Side-chain changes in a minibinder against a ribosomal subunit interface protein

The target was the ribosomal subunit interface protein from Sutterellaceae.

Target sequence: MTAQIVFHGINRSAAVEAAVNEKLEGLAKFDNQIGPCKVTVTQEGHQTMGPFTIRVDLVASGRNLIVTRTNQDVMAALTESFDTIRRSVVEEADKRRQH

Starting binder: SNLDDGFDIAYIPPRIYKENGKKVLSIDISMKAKTKKGLIKALKHARKTAKEIIKENPDVDEIVLIFYLDIKDEKLKKIANKEIDKFYKELKNQ

Predicted starting complex, target first:
């Protein structure tokens, strides 16, 4: 399973791409309803410096999940984004929803 | 639940947790819309509710919104994505 990855203001990075796909594989092991994933990496700083914003658009259980995180370090922003998805994971979020 | 108005929206109780020494407020917003009018109402409701929750939790270092969109129409999904991006940018500038 691989994500679509878009880079804005920064050159493509094989290390970032590998980390995204590793995080996505980890989610897929946790939840078998994970579908298409798009990750947008935006450098908001200058040269090689942060801040970096990671937006994840993920199809899970037939719904589109959208998470955005910003950090001075691109790998930290990536980890925060996928940790945010996992904390709010479809099952925990669904279990807490009252109707 | 507002399906009679062309949308449905639900919230999880907001969560506060520590992440890398920061106090983070997380707000999960689930919405369903079948019409543009319904989508606009859902997004307006989401912005108002999120702002109220943020106001009630003034001591957090970071605010995270998580959207769960159950929208079938591709044109409506594009509108939602654009409006959600605007809201994220608004919060980042706070």
């Amino acid at each position: 399973m691989t994500a679509q990855i878009v880079f804005h203001g920064i050159n493509r990075s094989a290390a970032v791409e590998a980390a995204v796909n590793e995080k996505l594989e980890g989610l897929a092991k946790f939840d078998n309803q994970i579908g298409p994933c798009k990750v947008t990496v935006t450098q908001e700083g200058h040269q090689t410096m942060g801040p970096f914003t990671i937006r994840v658009d993920l199809v899970a259980s037939g719904r589109n999940l959208i998470v955005t995180r910003t950090n001075q370090d691109v790998m930290a922003a990536l980890t925060e984004s996928f940790d945010t998805i996992r904390r709010s994971v479809v099952e925990e979020a669904d279990k807490r929803r009252q109707h | 639940s507002n399906l009679d108005d062309g949308f449905d929206i639900a919230y999880i109780p907001p969560r506060i947790y520590k992440e890398n020494g920061k106090k983070v407020l997380s707000i999960d917003i689930s919405m369903k819309a079948k019409t543009k009018k319904g989508l606009i109402k859902a997004l307006k409701h989401a912005r108002k509710t999120a702002k109220e929750i943020i106001k009630e939790n003034p001591d957090v270092d970071e605010i995270v919104l998580i959207f769960y969109l159950d929208i079938k129409d591709e044109k409506l999904k594009k509108i939602a994505n654009k409006e959600i991006d605007k809201f994220y940018k608004e919060l980042k500038n706070q």

Every structure and every judgment of binding here came from computation, and none was measured in an experiment.

The first mutant, Arg15Met/Asp85Ser, greatly underperformed the starting binder in silico. Asp85, in the binder's second helix, had formed a salt bridge with target Arg55, while Arg15, in its second strand, only grazed target Arg87 and Ser88. The mutant could not be placed reliably on the target. Losing the salt bridge was a plausible cause, but neither change was tested alone.

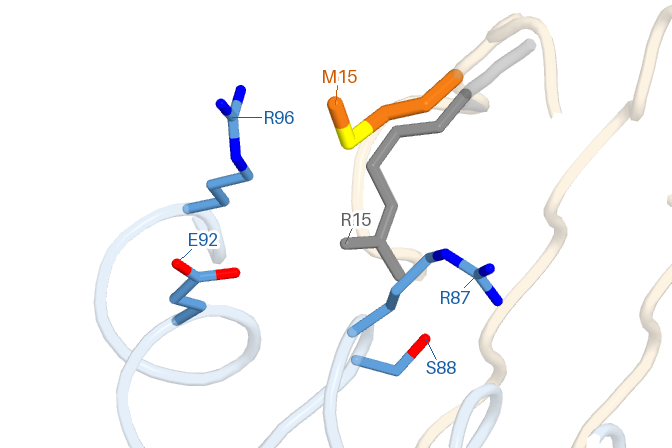
Arg15Met overlaid on the earlier pose near target Arg87 and Ser88, with the old side chain gray, the new one orange and target residues blue. The close-ups each come from a single predicted structure, whose polar contacts are dashed; the text goes by what most predictions agree on, which may be fewer bonds.

With Arg15Asn/Leu65Arg/Tyr68Phe/Leu69Ile, predicted affinity was far lower than at the start, and no dependable complex emerged. In the binder's fourth strand, Tyr68 had hydrogen-bonded to the backbone of target Ser88, and Leu69 had paired its backbone with target Asn64 while resting against Ile66. Removing the tyrosine hydroxyl and adding a charge to this strand may have disturbed its fit.

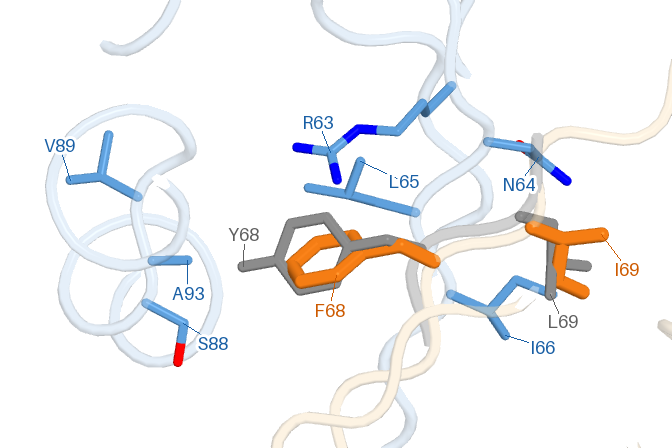
Tyr68Phe/Leu69Ile overlaid on the earlier pose, with target Arg63, Asn64, Leu65, Ile66 and Ser88.

Val64Ala, also in the fourth strand, was computed to be unfavorable. Both side chains lay against target Arg69, but alanine probably covered less of the arginine's hydrocarbon stem. Elsewhere, binder Lys92 traded its hydrogen bond to target Thr53 for contact with Thr70.

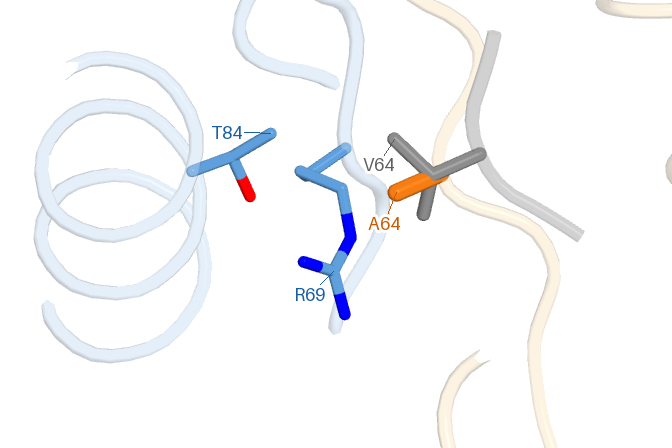
Val64Ala with target Arg69 and Thr84.

Glu62Tyr reduced predicted binding. This fourth-strand glutamate had formed a salt bridge with target Arg69, whereas tyrosine found no lasting partner. The charge pair was apparently worth keeping despite the like charge of target Glu80 nearby.

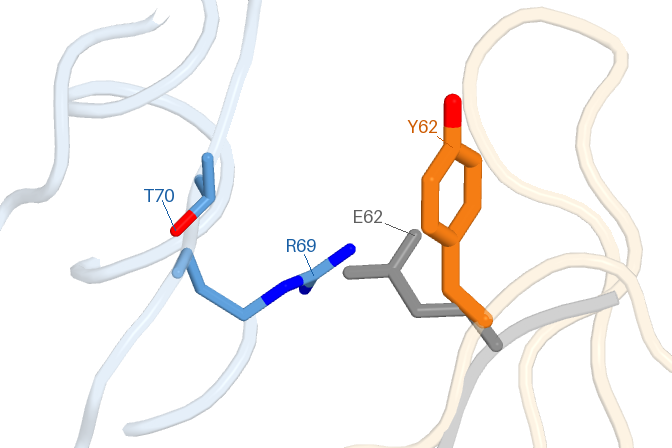
Glu62Tyr with target Arg69 and Thr70.

Glu19Lys lowered predicted affinity sharply. From the binder's second strand, Glu19 had made salt bridges with target Arg69 and Arg87 while lying against Glu80. With lysine, the model gave no trustworthy binding arrangement, probably because attraction to the arginines had turned into repulsion.

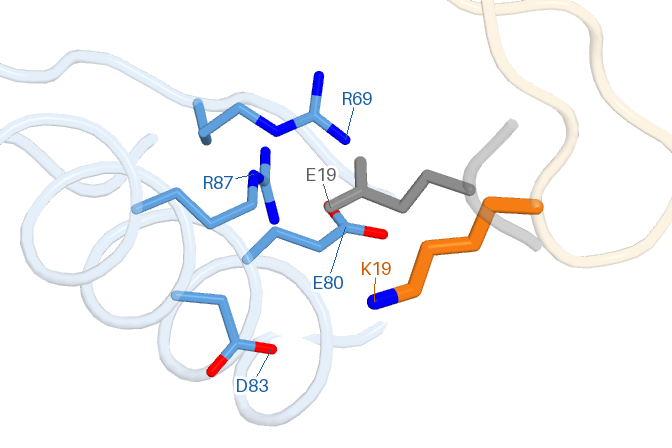
Glu19Lys with target Arg69, Glu80, Asp83 and Arg87.

Ala10Arg/Ile84Lys/Asp85Lys/Lys92His was computed to be highly unfavorable and yielded no reliable complex. Binder Ala10 had no steady partner, but in the second helix Ile84 had touched target Ile66, Asp85 had paired with target Arg55, and Lys92 with target Glu44. Lysines facing a hydrophobic residue and an arginine were likely mismatches, though the effects could not be separated.

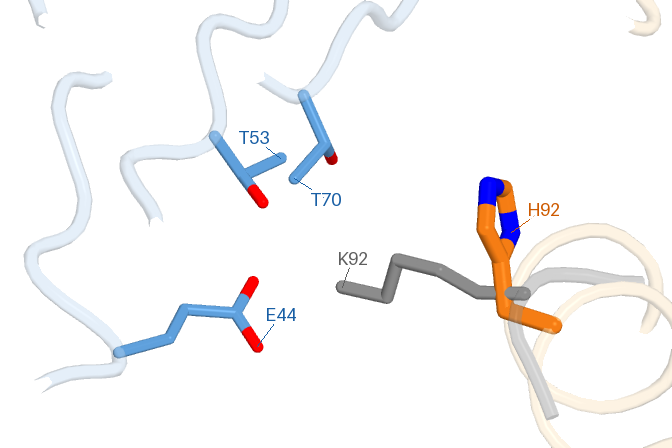
Lys92His overlaid on the earlier pose, with target Glu44, Thr53 and Thr70.

Lys92Arg outperformed the starting binder in silico and became the best design so far. Arginine kept the salt bridge to target Glu44, gave up the hydrogen bond to Thr53, and settled against Glu44 and Thr70. Binder Tyr88 also gained a hydrogen bond to the backbone of target Thr70. The broad guanidinium group seemed to offer more contact surface for the same charge.

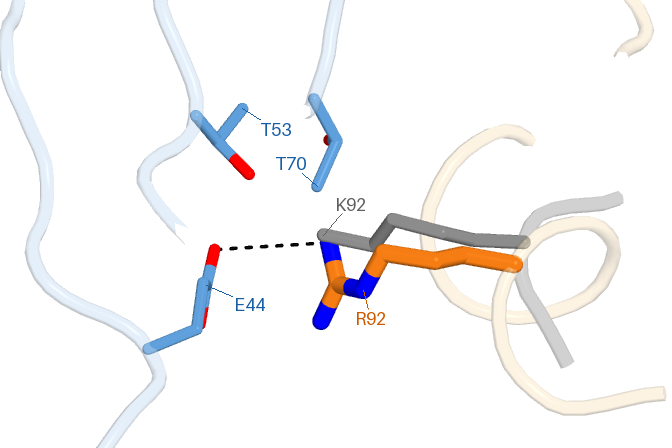
Lys92Arg with target Glu44, Thr53 and Thr70.

Added to that design, Ile12Thr/Glu19Val/Val64Glu/Phe67Asp greatly reduced predicted binding and left the binder's placement uncertain. Ile12, in a loop, had only brushed the target. Binder Glu19 and Val64 had both engaged target Arg69, and Phe67 had paired its backbone with target Ile66. Valine cannot form a salt bridge and aspartate is a poor strand former, so either could have contributed.

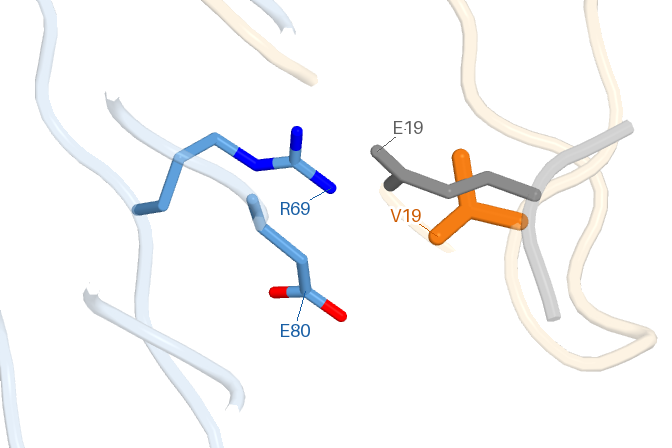
Glu19Val overlaid on the earlier pose, with target Arg69 and Glu80.

Val64Ile/Tyr68Phe/Leu69Arg underperformed the best design so far by a wide margin in silico, with no credible bound structure. In the binder's fourth strand, Val64 had leaned on target Arg69, Tyr68 on target Arg63 and Leu65, and Leu69 on target Ile66. Replacing that leucine with a charged residue was chemically the harshest change, but it was not isolated.

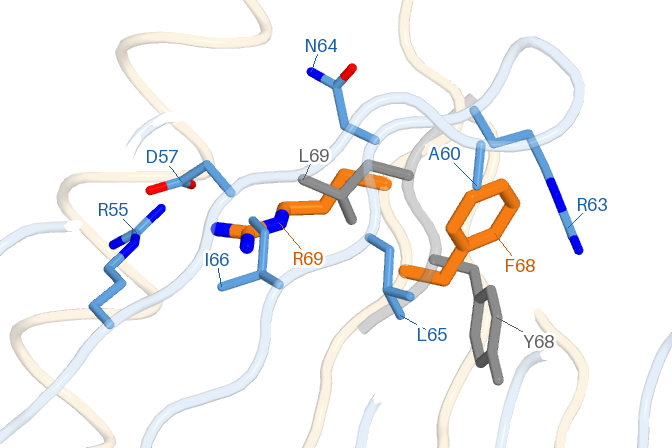
Tyr68Phe/Leu69Arg overlaid on the earlier pose, with target Arg55, Arg63, Asn64, Leu65 and Ile66.

For Glu19Lys/Lys22Asn, predicted affinity was much lower, and the complex could not be modelled with confidence. Binder Glu19 had paired with target Arg69, and Lys22, in the third strand, with target Glu80. Neither replacement could keep its pairing, and removing a neighboring positive charge did not rescue lysine at position 19.

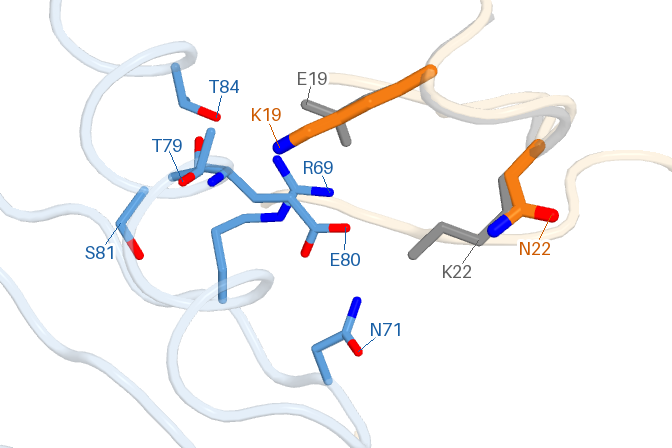
Glu19Lys/Lys22Asn overlaid on the earlier pose, with target Arg69 and Glu80.

Glu19Gln/Ile84Val/Tyr88Met was computed to be unfavorable. Glutamine held target Arg69 through a hydrogen bond in place of the salt bridge, and Val84 still reached target Ile66. Met88 lay against target Ile66 and Thr68 but lacked the tyrosine's hydrogen bonds to Thr70. Binder Asn81 also let go of target Arg55, and binder Arg92 of target Thr70, suggesting a loss spread over several sites.

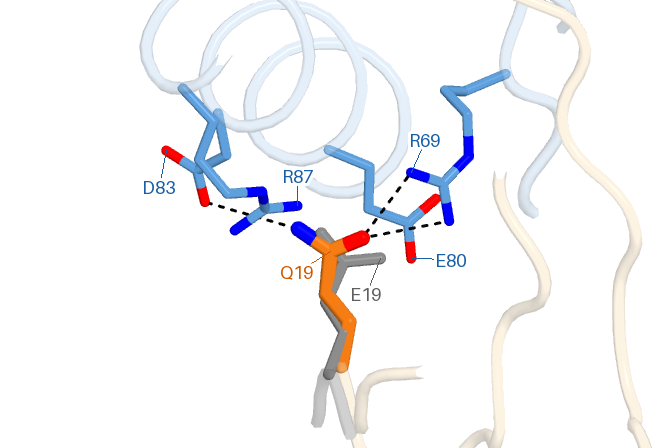
Glu19Gln with target Arg69, Glu80, Asp83 and Arg87.

Glu62Tyr/Ile66Thr/Asn81Trp cut predicted binding severely, leaving no well-defined complex. Glu62Tyr had already underperformed alone. In addition, binder Ile66 had nestled against target Val67 and Thr84, and Asn81, in the second helix, had hydrogen-bonded to target Arg55. A more polar residue at the first site and a bulky ring at the second may have added to the cost.

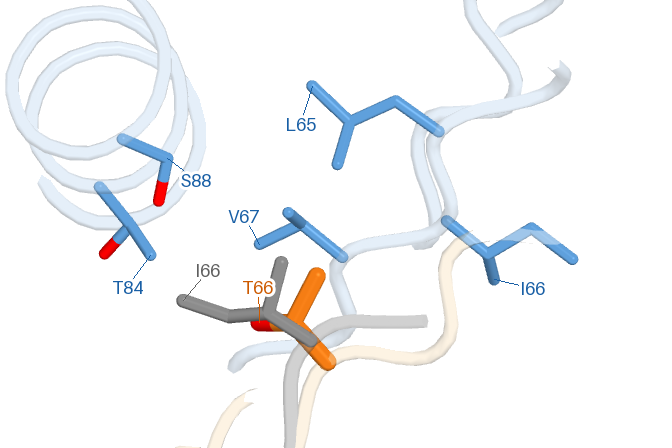
Ile66Thr overlaid on the earlier pose, with target Val67 and Thr84.

Asn81Asp left predicted binding essentially unchanged and was not kept. Where asparagine had offered a hydrogen bond, aspartate formed a salt bridge with target Arg55, but it also brought a negative charge close to target Asp57. The attraction and repulsion may have roughly cancelled.

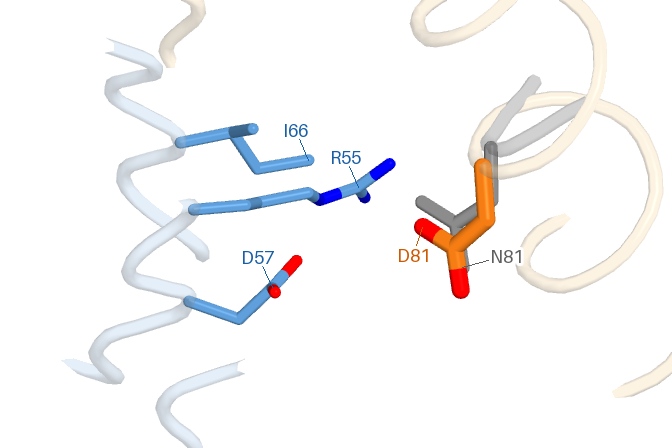
Asn81Asp with target Arg55, Asp57 and Ile66.

Ser30Tyr/Leu69Ser strongly underperformed in silico. Position 30, in the binder's third strand, switched its hydrogen bond from target Arg63 to Glu92, and binder Tyr68 lost contact with that arginine. Ser69 preserved the backbone bond to target Asn64 but no longer covered target Ile66. This suggested that strand pairing needed hydrophobic support, although Ser30Tyr could have shared the blame.

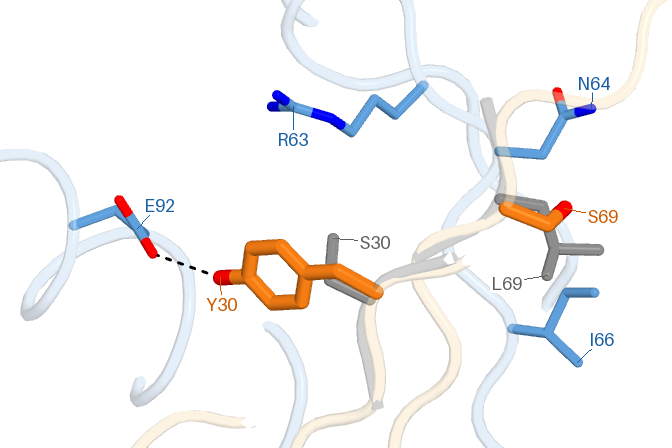
Ser30Tyr/Leu69Ser with target Arg63, Asn64, Ile66 and Glu92.

With Tyr17Asp/Tyr68Leu, predicted affinity was higher, and both changes joined Arg92 in the best design so far. Leu68 retained the contacts with target Arg63 and Leu65 and also reached Glu92. In the second strand, Tyr17 had lain against target Arg87 and hydrogen-bonded to it, whereas Asp17 hardly reached it. Binder Glu19 also stopped resting on target Glu80. Leucine may have fitted better, but the contacts did not clearly explain the gain.

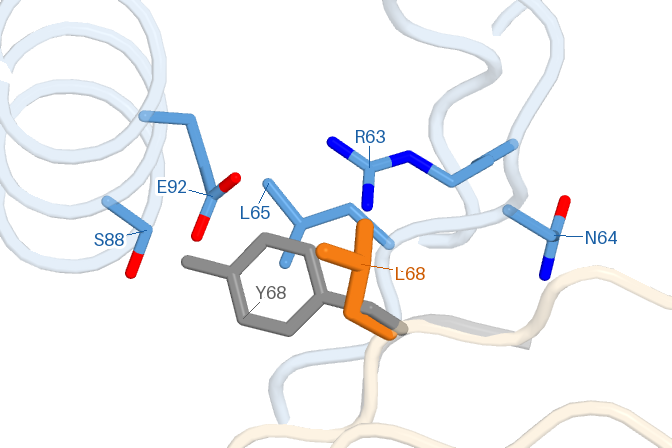
Tyr68Leu with target Arg63, Leu65 and Glu92.

Arg15Lys/Ser26Glu/Asn81Ser improved predicted binding, and all three changes were carried forward. Lys15 kept a salt bridge to target Glu91 without the arginine's close approach to target Arg87. In the third strand, Glu26 replaced a hydrogen bond to Arg87 with a salt bridge, while Ser81 maintained hydrogen bonding to target Arg55. Better charge matching around Arg87 was a reasonable explanation, though no single change could be credited.

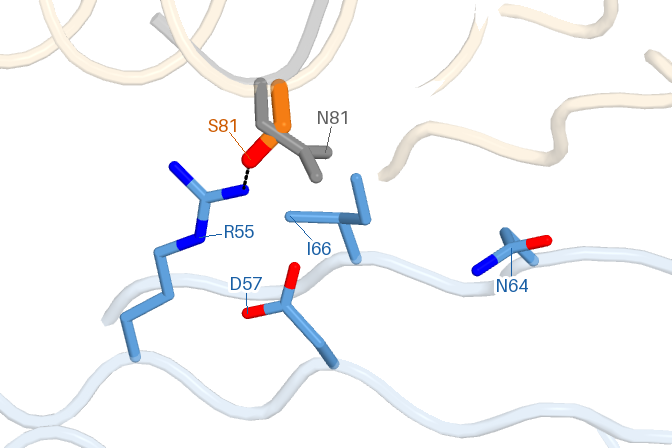
Asn81Ser with target Arg55, Asp57, Asn64 and Ile66.

Val64Tyr/Ser81Tyr was computed to be very unfavorable against that design. Tyr64 met target Asn71 instead of Arg69, and Tyr81 pressed on target Arg55 and Ile66 while hydrogen-bonding to Asp57. The binder shifted, breaking the salt bridges from its Lys15 to target Glu91 and from its Glu19 to target Arg69 and Arg87. The larger rings probably did not fit the earlier arrangement.

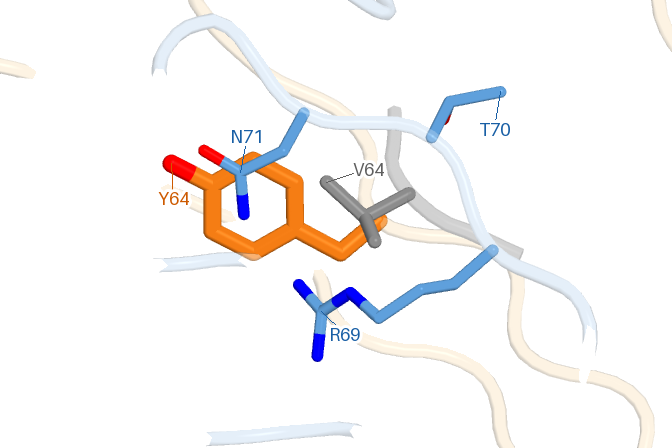
Val64Tyr with target Arg69, Thr70 and Asn71, the old binder overlaid on the new pose.

Asp17Tyr/Ser30Glu/Lys77Phe/Phe87Ile outperformed the best design so far in silico and replaced it. The restored Tyr17 hydrogen-bonded to target Arg87, and Glu30 formed a salt bridge with target Lys95 despite nearby Glu92; neither outgoing residue had held a steady contact. In the second helix, Phe77 lay against target Asn64 and Ile66, where lysine had only skimmed Asn64. Binder position 87 had no lasting contact before or after. Binder Leu65 gained a backbone bond to target Thr68, while binder Glu19 and Arg92 lost their salt bridges to target Arg87 and Glu44, respectively. Together, the gains apparently outweighed the losses.

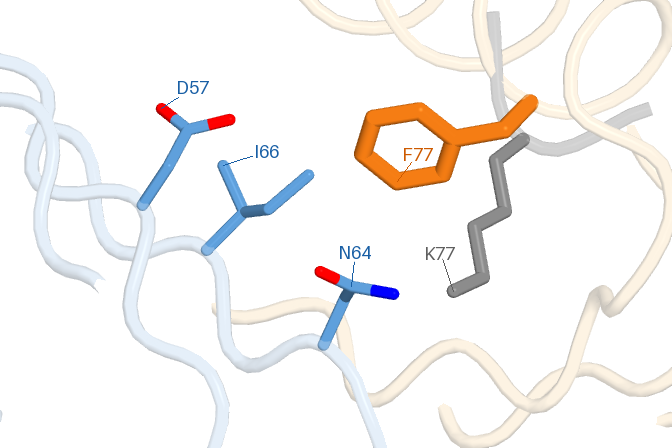
Lys77Phe with target Asp57, Asn64 and Ile66.

Glu19Tyr/Asp85Gln gave far lower predicted affinity and was discarded. Tyr19 contacted target Glu80 and Asp83 but gave up the salt bridge to Arg69, and Gln85 held target Arg55 by only a hydrogen bond. The backbone bond between binder Leu65 and target Thr68 also disappeared. Binder Arg92 regained its salt bridge to target Glu44, which seemingly could not make up for the missing acidic groups.

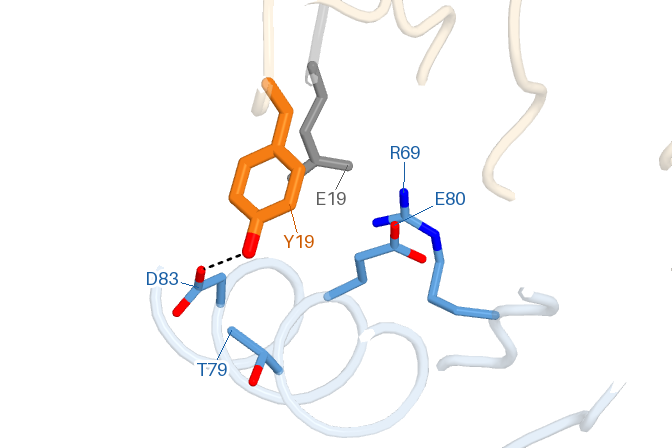
Glu19Tyr with target Arg69, Glu80 and Asp83.

The best design overall carried Arg15Lys/Ser26Glu/Ser30Glu/Tyr68Leu/Lys77Phe/Asn81Ser/Phe87Ile/Lys92Arg, with position 17 back at its original tyrosine. Its modelled interface was confident, and its predicted affinity was far higher than that of the starting binder.

Final binder: SNLDDGFDIAYIPPKIYKENGKKVLEIDIEMKAKTKKGLIKALKHARKTAKEIIKENPDVDEIVLIFLLDIKDEKLFKIASKEIDKIYKELRNQ

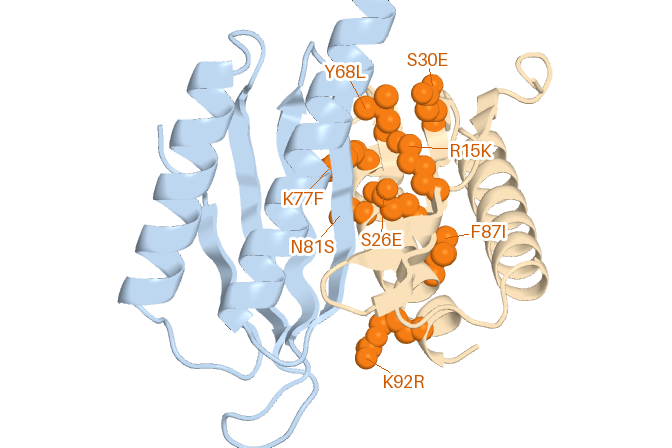
The final complex, with the target pale blue, the binder pale orange and side chains that differ from the start as orange spheres.

The predictions favored a binder whose fourth strand paired, through the backbones of residues 65, 67 and 69, with target Thr68, Ile66 and Asn64. Hydrophobic side chains surrounded that pairing: binder Val64 on target Arg69, binder Ile66 on target Val67 and Thr84, binder Leu68 on target Arg63 and Leu65, and binder Leu69, Phe77 and Ile84 around target Ile66. Binder Tyr88 and Arg92 added contact at target Thr70, and arginine at 92 was the only change to improve predicted binding in isolation.

Around this core, the predictions favored acidic residues facing the target's arginines: binder Glu19 and Glu62 for Arg69, Glu26 for Arg87, and Asp85 for Arg55, with the most direct evidence at positions 19 and 62. Binder lysines at 15 and 22 complemented target Glu91 and Glu80, and position 81 suited a small polar residue. The computed outcomes argued against neutralizing or reversing the acids at 19, 62 and 85, and against shrinking Val64. From combined changes only, they also argued against polar or charged residues at binder positions 66, 69 and 84, and against large aromatic rings at 64 and 81.